# Designing a minibinder for a bacterial globin

The target is a bacterial globin.

Target sequence: MKTPSCEYGVNDNSYQMAGGIEGLTRLVDDFYRFMDELPEAKTIRDMHPEDLTESRQKLAYFLSGWLGGPKLYSQNYGSIRIPMAHKHLPIVEEDSEMWILCMQKAVELQPYEAPFKDYLIEQLRVPAGRITQVCRR

Starting binder: SEEEEELNEELVEEIRQSFRYLKEQARDVMSKESAREIIKEMRKIAREAIEIAREGGDIEEIGALMARMILILLKLVMNN

Predicted structure:
Amino acid sequence: MKTPSCEYGVNDNSYQMAGGIEGLTRLVDDFYRFMDELPEAKTIRDMHPEDLTESRQKLAYFLSGWLGGPKLYSQNYGSIRIPMAHKHLPIVEEDSEMWILCMQKAVELQPYEAPFKDYLIEQLRVPAGRITQVCRR
Amino acid sequence: SEEEEELNEELVEEIRQSFRYLKEQARDVMSKESAREIIKEMRKIAREAIEIAREGGDIEEIGALMARMILILLKLVMNN
């Protein structure tokens, strides 16, 4: 019996389970669509330009590398430079909730197996969840 | 108890591993100078999460701190 990709974070297994760059593009499109649609997400939406074409590509390319796939962000956009003093990084507690909510809703729409959906969401929140993502209650 | 301390240290190691992974991701997408600055901020958050974990503290609070670390990087990626 094979445990279905219990090694999600190994090599490019997560990237392939997400459907490669095509799957990640769909995930990211849904993520930003929810950000546009949900009134409670207005604060994080307002941090983005009006045209989301580049934002969508940047996130999809970053998630590719994040999930063990090709490092498309750095290959296509180079290295991020922060040109100014970092007085404060942006406040994220409530923004985190809305970002995660939009991602959760987007993940729920994808044709992913339930354990993989759980894994993706837990990658974004809680380290202990990574250990329990194989369906512990 | 010793069992609770061992479980807490397992969570601490998970936090460290997550932080290590985030450092790698920052270095992949940022210049050395910028990554260094972001990693300093992430380290502060990771230390706070580790302290809570060692005390057997609230797992939801730890999760919020970990999400904060991740979102620092993601916000920079999406806007730069």

All structures and outcomes here are computed predictions, and none comes from an assay.

## The binder's third and first helices

Do valine in place of Leu76 and methionine in place of Val77, both in the binder, strengthen or weaken the complex? They are predicted to weaken it. In the third helix, Val76 adds contacts with target Ile80 and Leu89, and Met77 with target Leu59 and Ile80. Contacts vanish elsewhere, however, suggesting a shifted fit. The starting design remains the incumbent, the best so far and the basis for the next variant.

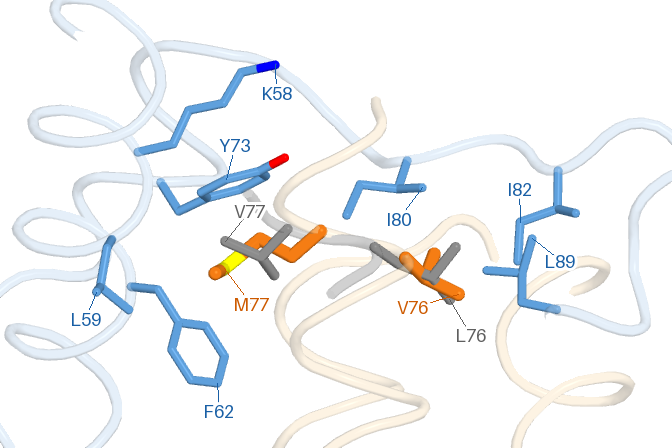
Binder Val76 and Met77 near target Phe62, Tyr73, Ile80 and Ile82, with old side chains gray, new ones orange and target residues blue. Only one of the repeated predictions is pictured each time, with dashes for its possible hydrogen bonds; the text follows the consensus of the predictions, so the two can differ.

Is the variant with alanine in place of Ser18 and methionine in place of Leu73 going to bind worse? Yes, worse, by prediction. First-helix Ser18 only grazes target Pro127, whereas alanine rests on target Val126. Met73 keeps leucine's contact with target Phe62. These contacts do not explain the decline.

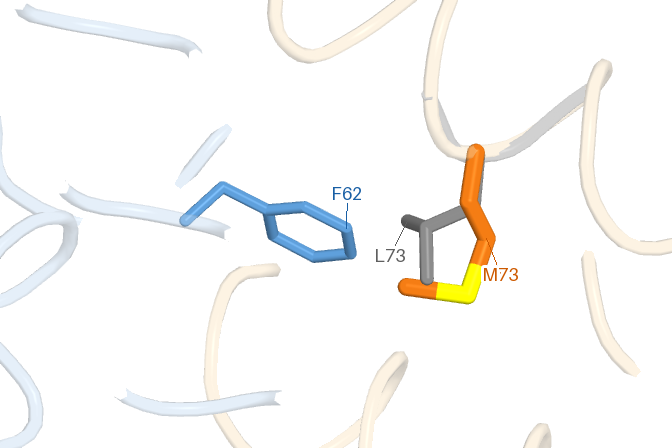
Methionine in place of binder Leu73, beside target Phe62.

Alanine in place of Glu41 and glutamine in place of Leu71: good idea or bad idea? Bad idea; predicted binding drops. Second-helix Ala41 nearly loses touch with target Leu89, while Gln71 keeps target Ser96 but gives up Trp99. A polar amide may suit that aromatic surface less well than leucine.

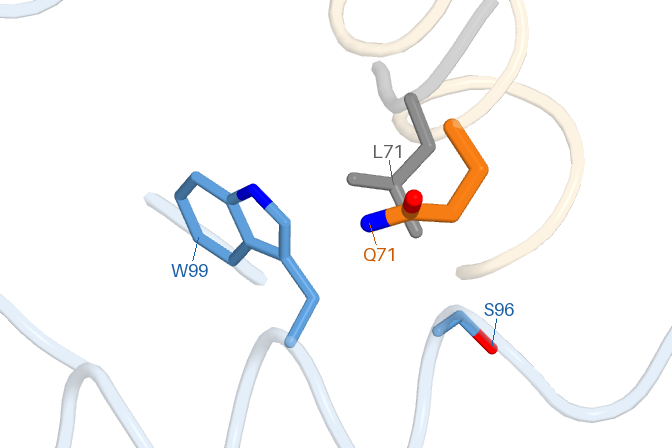
Glutamine in place of binder Leu71, with target Ser96 and Trp99.

Do valine in place of Tyr21 and phenylalanine in place of Met30 strengthen or weaken the complex? They weaken the modelled complex. Loop residue 30 still meets target Ile80 and Ile82. Valine, however, loses tyrosine's hydrogen bond to the backbone of target Trp66 and most of its packing there, a plausible cost.

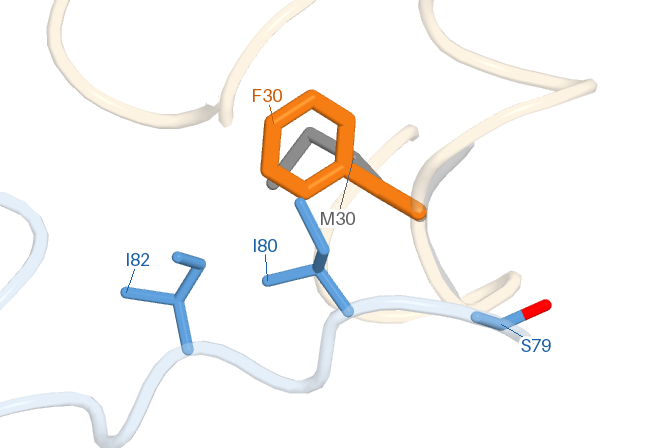
Phenylalanine in place of binder Met30, near target Ile80 and Ile82.

Will proline in place of Glu2 and tyrosine in place of Gly63 make binding worse? No, it is expected to be about equal. Position 2 has no lasting target contact either way. Tyr63 leans on target Val126, which glycine merely brushes, but losses such as binder Asp28's salt bridge to target Lys71 may offset that.

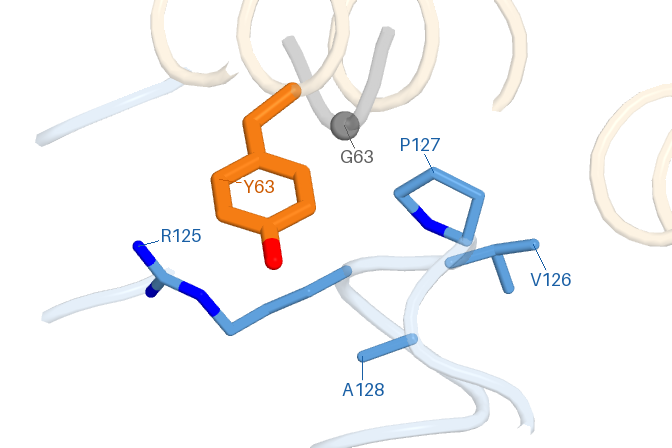
Tyrosine in place of binder Gly63, near target Arg125 and Val126.

## The second helix and the far end of the third

Arginine in place of Glu37 and valine in place of Ile72: good idea or bad? Neither, really; predicted binding holds steady. Unlike glutamate, Arg37 hydrogen-bonds to the backbone of target Ile82, Pro83 and His86. Position 72 trades target Leu89 for Ile91. The new bonds may only repay the cost of displacing water.

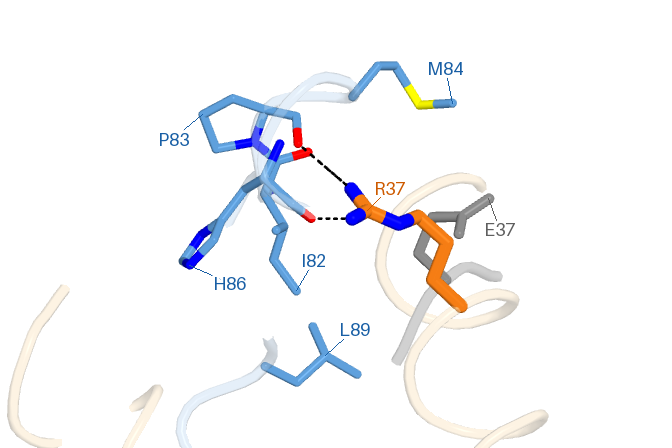
Arginine in place of binder Glu37, near target Ile82, Pro83 and His86.

Do threonine in place of Ser18 and lysine in place of Leu74 strengthen or weaken the complex? They are predicted to weaken it greatly. The binder cannot be placed reliably, so its new contacts are unknown. Leu74 lies against target Phe62 and Trp99, where burying a charge would probably be costly.

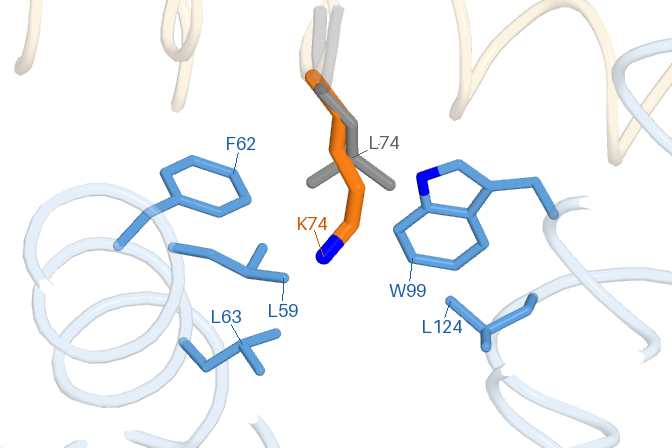
Lysine in place of binder Leu74, overlaid on the incumbent's pose near target Phe62 and Trp99.

Is the variant with alanine in place of Ser34 and leucine in place of Lys75 going to bind worse? No, about equally, as computed. Ala34 forfeits serine's hydrogen bond to the backbone of target Ile82. Leu75 keeps target Met47 and exchanges Pro90 for Ile91, nonpolar packing that may compensate.

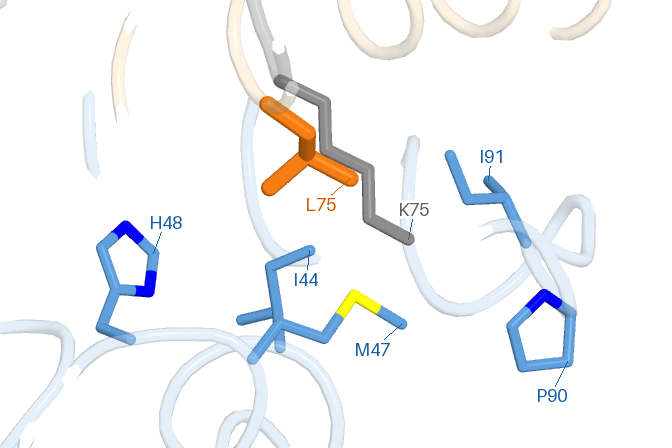
Leucine in place of binder Lys75, near target Met47, Pro90 and Ile91.

Tyrosine in place of Glu37 and glutamine in place of Met78: good idea or bad? Good idea; predicted affinity rises. Previously unengaged, position 37 now lies against target Lys87 and hydrogen-bonds to its backbone. Gln78 exchanges methionine's packing with target Leu59 and Trp99 for hydrogen bonds to target Tyr32 and Ser55, suggesting a partly polar pocket. Both substitutions enter the incumbent.

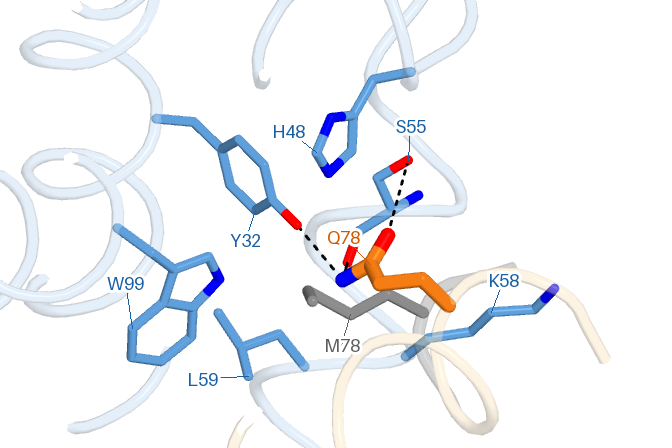
Glutamine in place of binder Met78, among target Tyr32, His48 and Ser55.

Do valine in place of Met30 and leucine in place of Ser34 strengthen or weaken the complex? They weaken it in the prediction. Val30 no longer reaches target Ile82. Leu34 touches that residue but lacks the hydroxyl that bonds to its backbone, and binder Tyr37 loses target Lys87. The fit along this target loop appears disturbed.

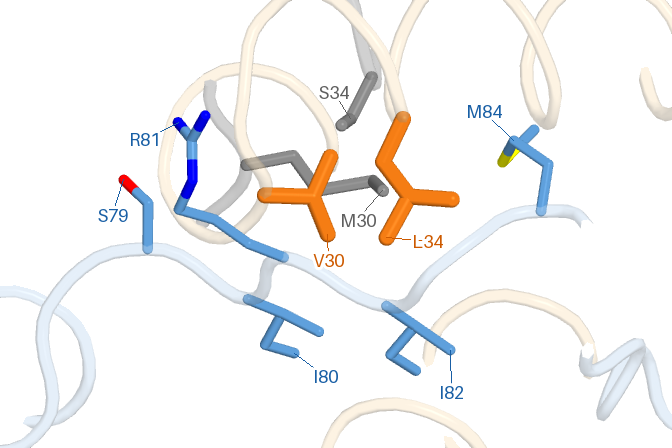
The binder's new Val30 and Leu34, beside target Ile80 and Ile82.

## The central helical face and its edges

Will the variant with phenylalanine in place of Tyr21 and leucine in place of Ala67 bind worse? No, it is predicted to bind better. Phe21 loses the hydrogen bond to target Trp66 but, unlike valine, preserves the packing, so the ring may matter more than the hydroxyl. Third-helix Leu67 reaches target Ser96 and Ile100, plausibly filling space that alanine leaves empty. Both are carried forward.

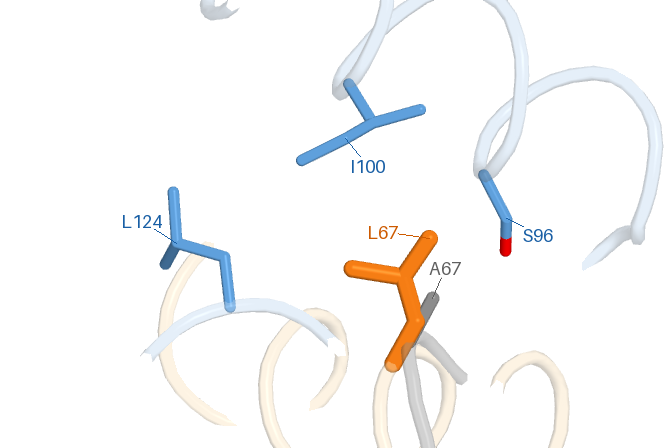
Leucine in place of binder Ala67, near target Ser96, Ile100 and Leu124.

Asparagine in place of Glu33 and glutamate in place of Asn80: good idea or bad? Bad idea; computed binding drops. Position 33 loses its faint contact with target Met84 and Lys87. Terminal Glu80 keeps target Ile80 and bonds through its backbone to target Lys58. Nearby, binder Val77 loses its contact with that lysine and its hydrogen bond to target Tyr73, perhaps outweighing the gain.

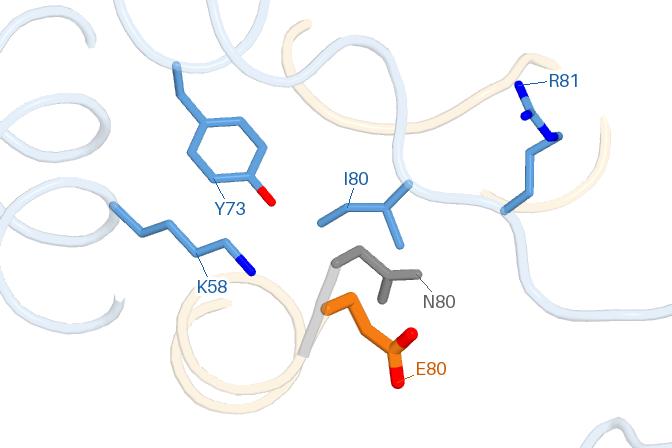
Glutamate in place of binder Asn80, near target Lys58, Tyr73 and Ile80.

Do arginine in place of Gly63 and valine in place of Leu71 strengthen or weaken the complex? They are expected to weaken it. Arg63 gains a salt bridge to target Glu122 but approaches the like charge of target Arg125. Val71 gains target Ile91 yet, like glutamine earlier, loses Trp99. Repulsion, shorter reach or both could be responsible.

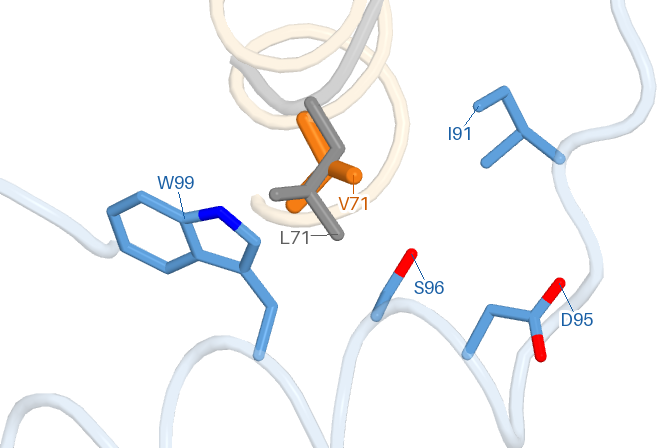
Valine in place of binder Leu71, near target Ile91, Ser96 and Trp99.

Is the variant with tryptophan in place of Gln25 and leucine in place of Ile59 going to bind worse? Yes, worse, as modelled. Trp25 keeps target Trp66 and adds Phe62, while position 59 loses its slight contact with target Ala128. Binder Leu22 parts from target Trp66, so the bulky ring may displace a neighbour.

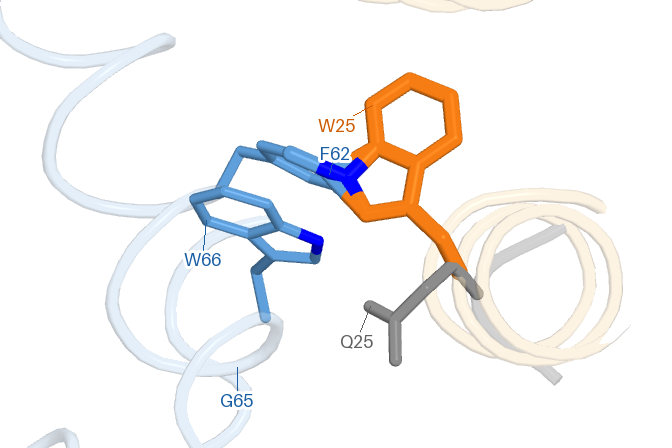
Tryptophan in place of binder Gln25, beside target Phe62 and Trp66.

Tyrosine in place of Met30 and methionine in place of Val77: good idea or bad? Bad idea; predicted binding drops sharply. Tyr30 retains target Ile80 and Ile82, and Met77 again adds target Leu59 and Ile80. Neighbouring binder Gln78 loses its packing with target His48 and its backbone bond to target Lys58, which may signal crowding.

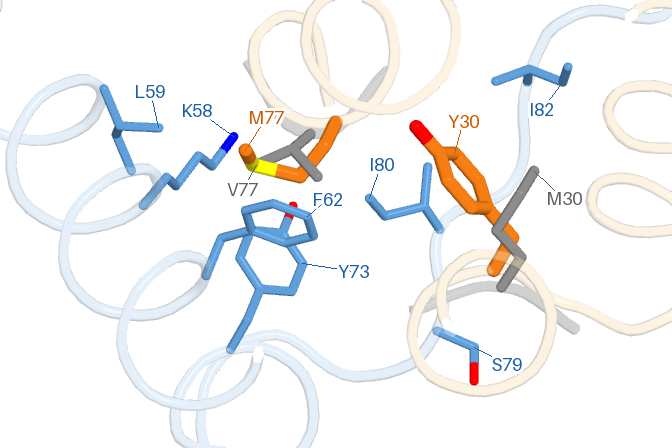
The binder's new Tyr30 and Met77, near target Leu59, Phe62, Ile80 and Ile82.

Do tyrosine in place of Asp28 and lysine in place of Asn79 strengthen or weaken the complex? They do neither, by prediction. Position 28 still rests against target Lys71, and position 79 still only skims target Lys58. These edge positions seem tolerant.

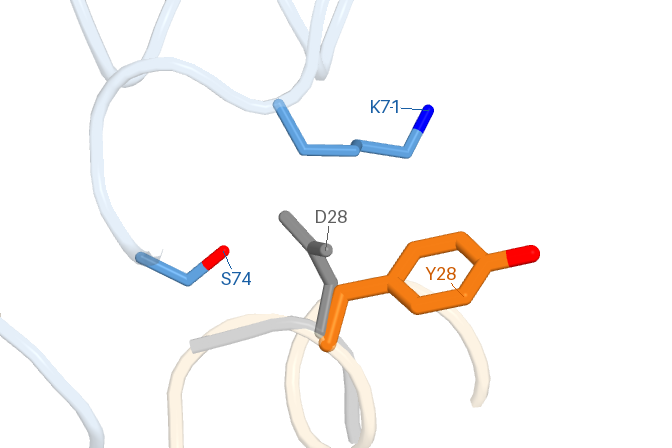
Tyrosine in place of binder Asp28, near target Lys71 and Ser74.

Will the variant with threonine in place of Ile70 and methionine in place of Leu74 bind worse? No, better, as computed. Thr70 preserves contact with target Trp66 and Leu124 and adds a hydrogen bond to the latter's backbone. Met74 keeps target Phe62 and Trp99 while reaching Leu63 and Trp66, so its flexible, nonpolar chain may fill the pocket more fully. Both join the incumbent.

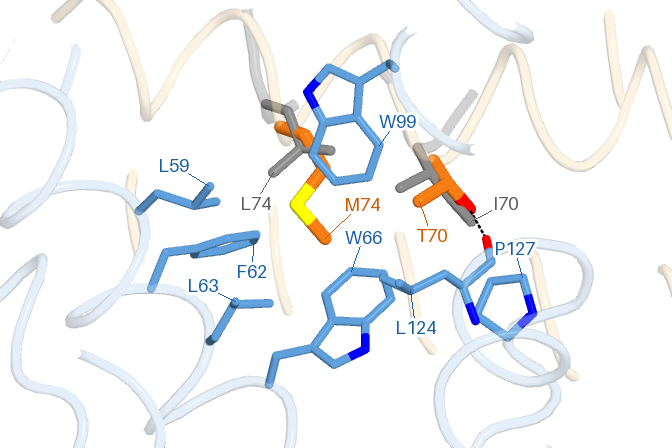
The binder's new Thr70 and Met74, among target Phe62, Leu63, Trp66, Trp99 and Leu124.

Tryptophan in place of Ser18 and tyrosine in place of Ala64: good idea or bad? Bad idea; expected binding drops. Tyr64 gains packing and a hydrogen bond at target Glu93. Trp18 reaches target Trp66 and Gln123 but abandons serine's current contact with target Pro127 and bond to the backbone of target Ala128. Binder Phe21 and Leu22 also lose that proline, and Thr70 its hydrogen bond, suggesting that bulk pushes this target segment away.

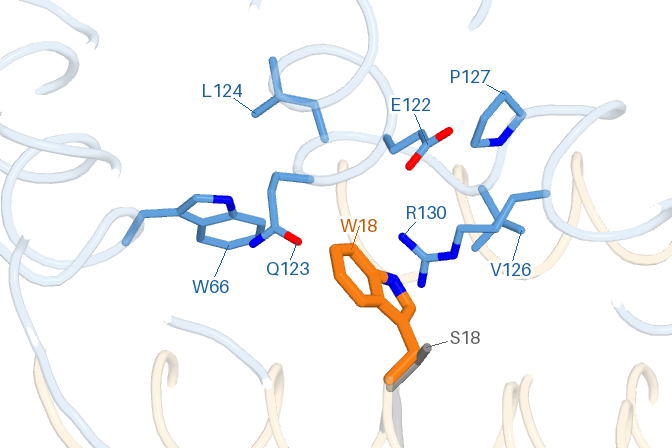
Tryptophan in place of binder Ser18, near target Trp66, Gln123 and Pro127.

## The whole interface

The best design carries Phe21, Tyr37, Leu67, Thr70, Met74 and Gln78. Its interface is modelled with confidence, and it is predicted to bind far better than the starting design.

Final binder: SEEEEELNEELVEEIRQSFRFLKEQARDVMSKESARYIIKEMRKIAREAIEIAREGGDIEEIGALMLRMTLILMKLVQNN

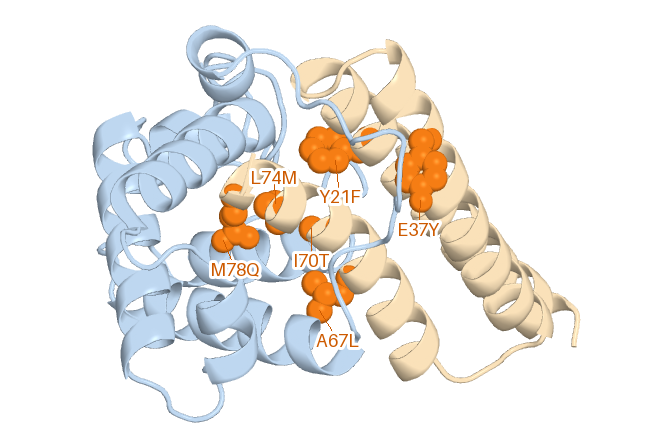
The final complex, with the target pale blue, the binder pale orange and the substituted side chains as orange spheres.

Because the substitutions come in pairs, individual preferences are inferences. The predictions favor a nonpolar core: on the binder, an aromatic ring at 21 against target Trp66, methionine at 74 beside target Phe62 and Trp99, and leucines at 67 and 71 reaching target Ile100 and Trp99, respectively. Around it they favor hydrogen-bonding side chains, with binder Tyr37 near target Lys87, Thr70 at the backbone of target Leu124, and Gln78 finally bonding to target Tyr32, His48 and Trp99.

They also favor keeping binder Met30 against target Ile80 and Ile82, a small serine at 18 and a compact valine at 77. They disfavor a charge at binder position 74, a shorter or polar side chain at 71, and added bulk that gains contacts at its neighbours' expense.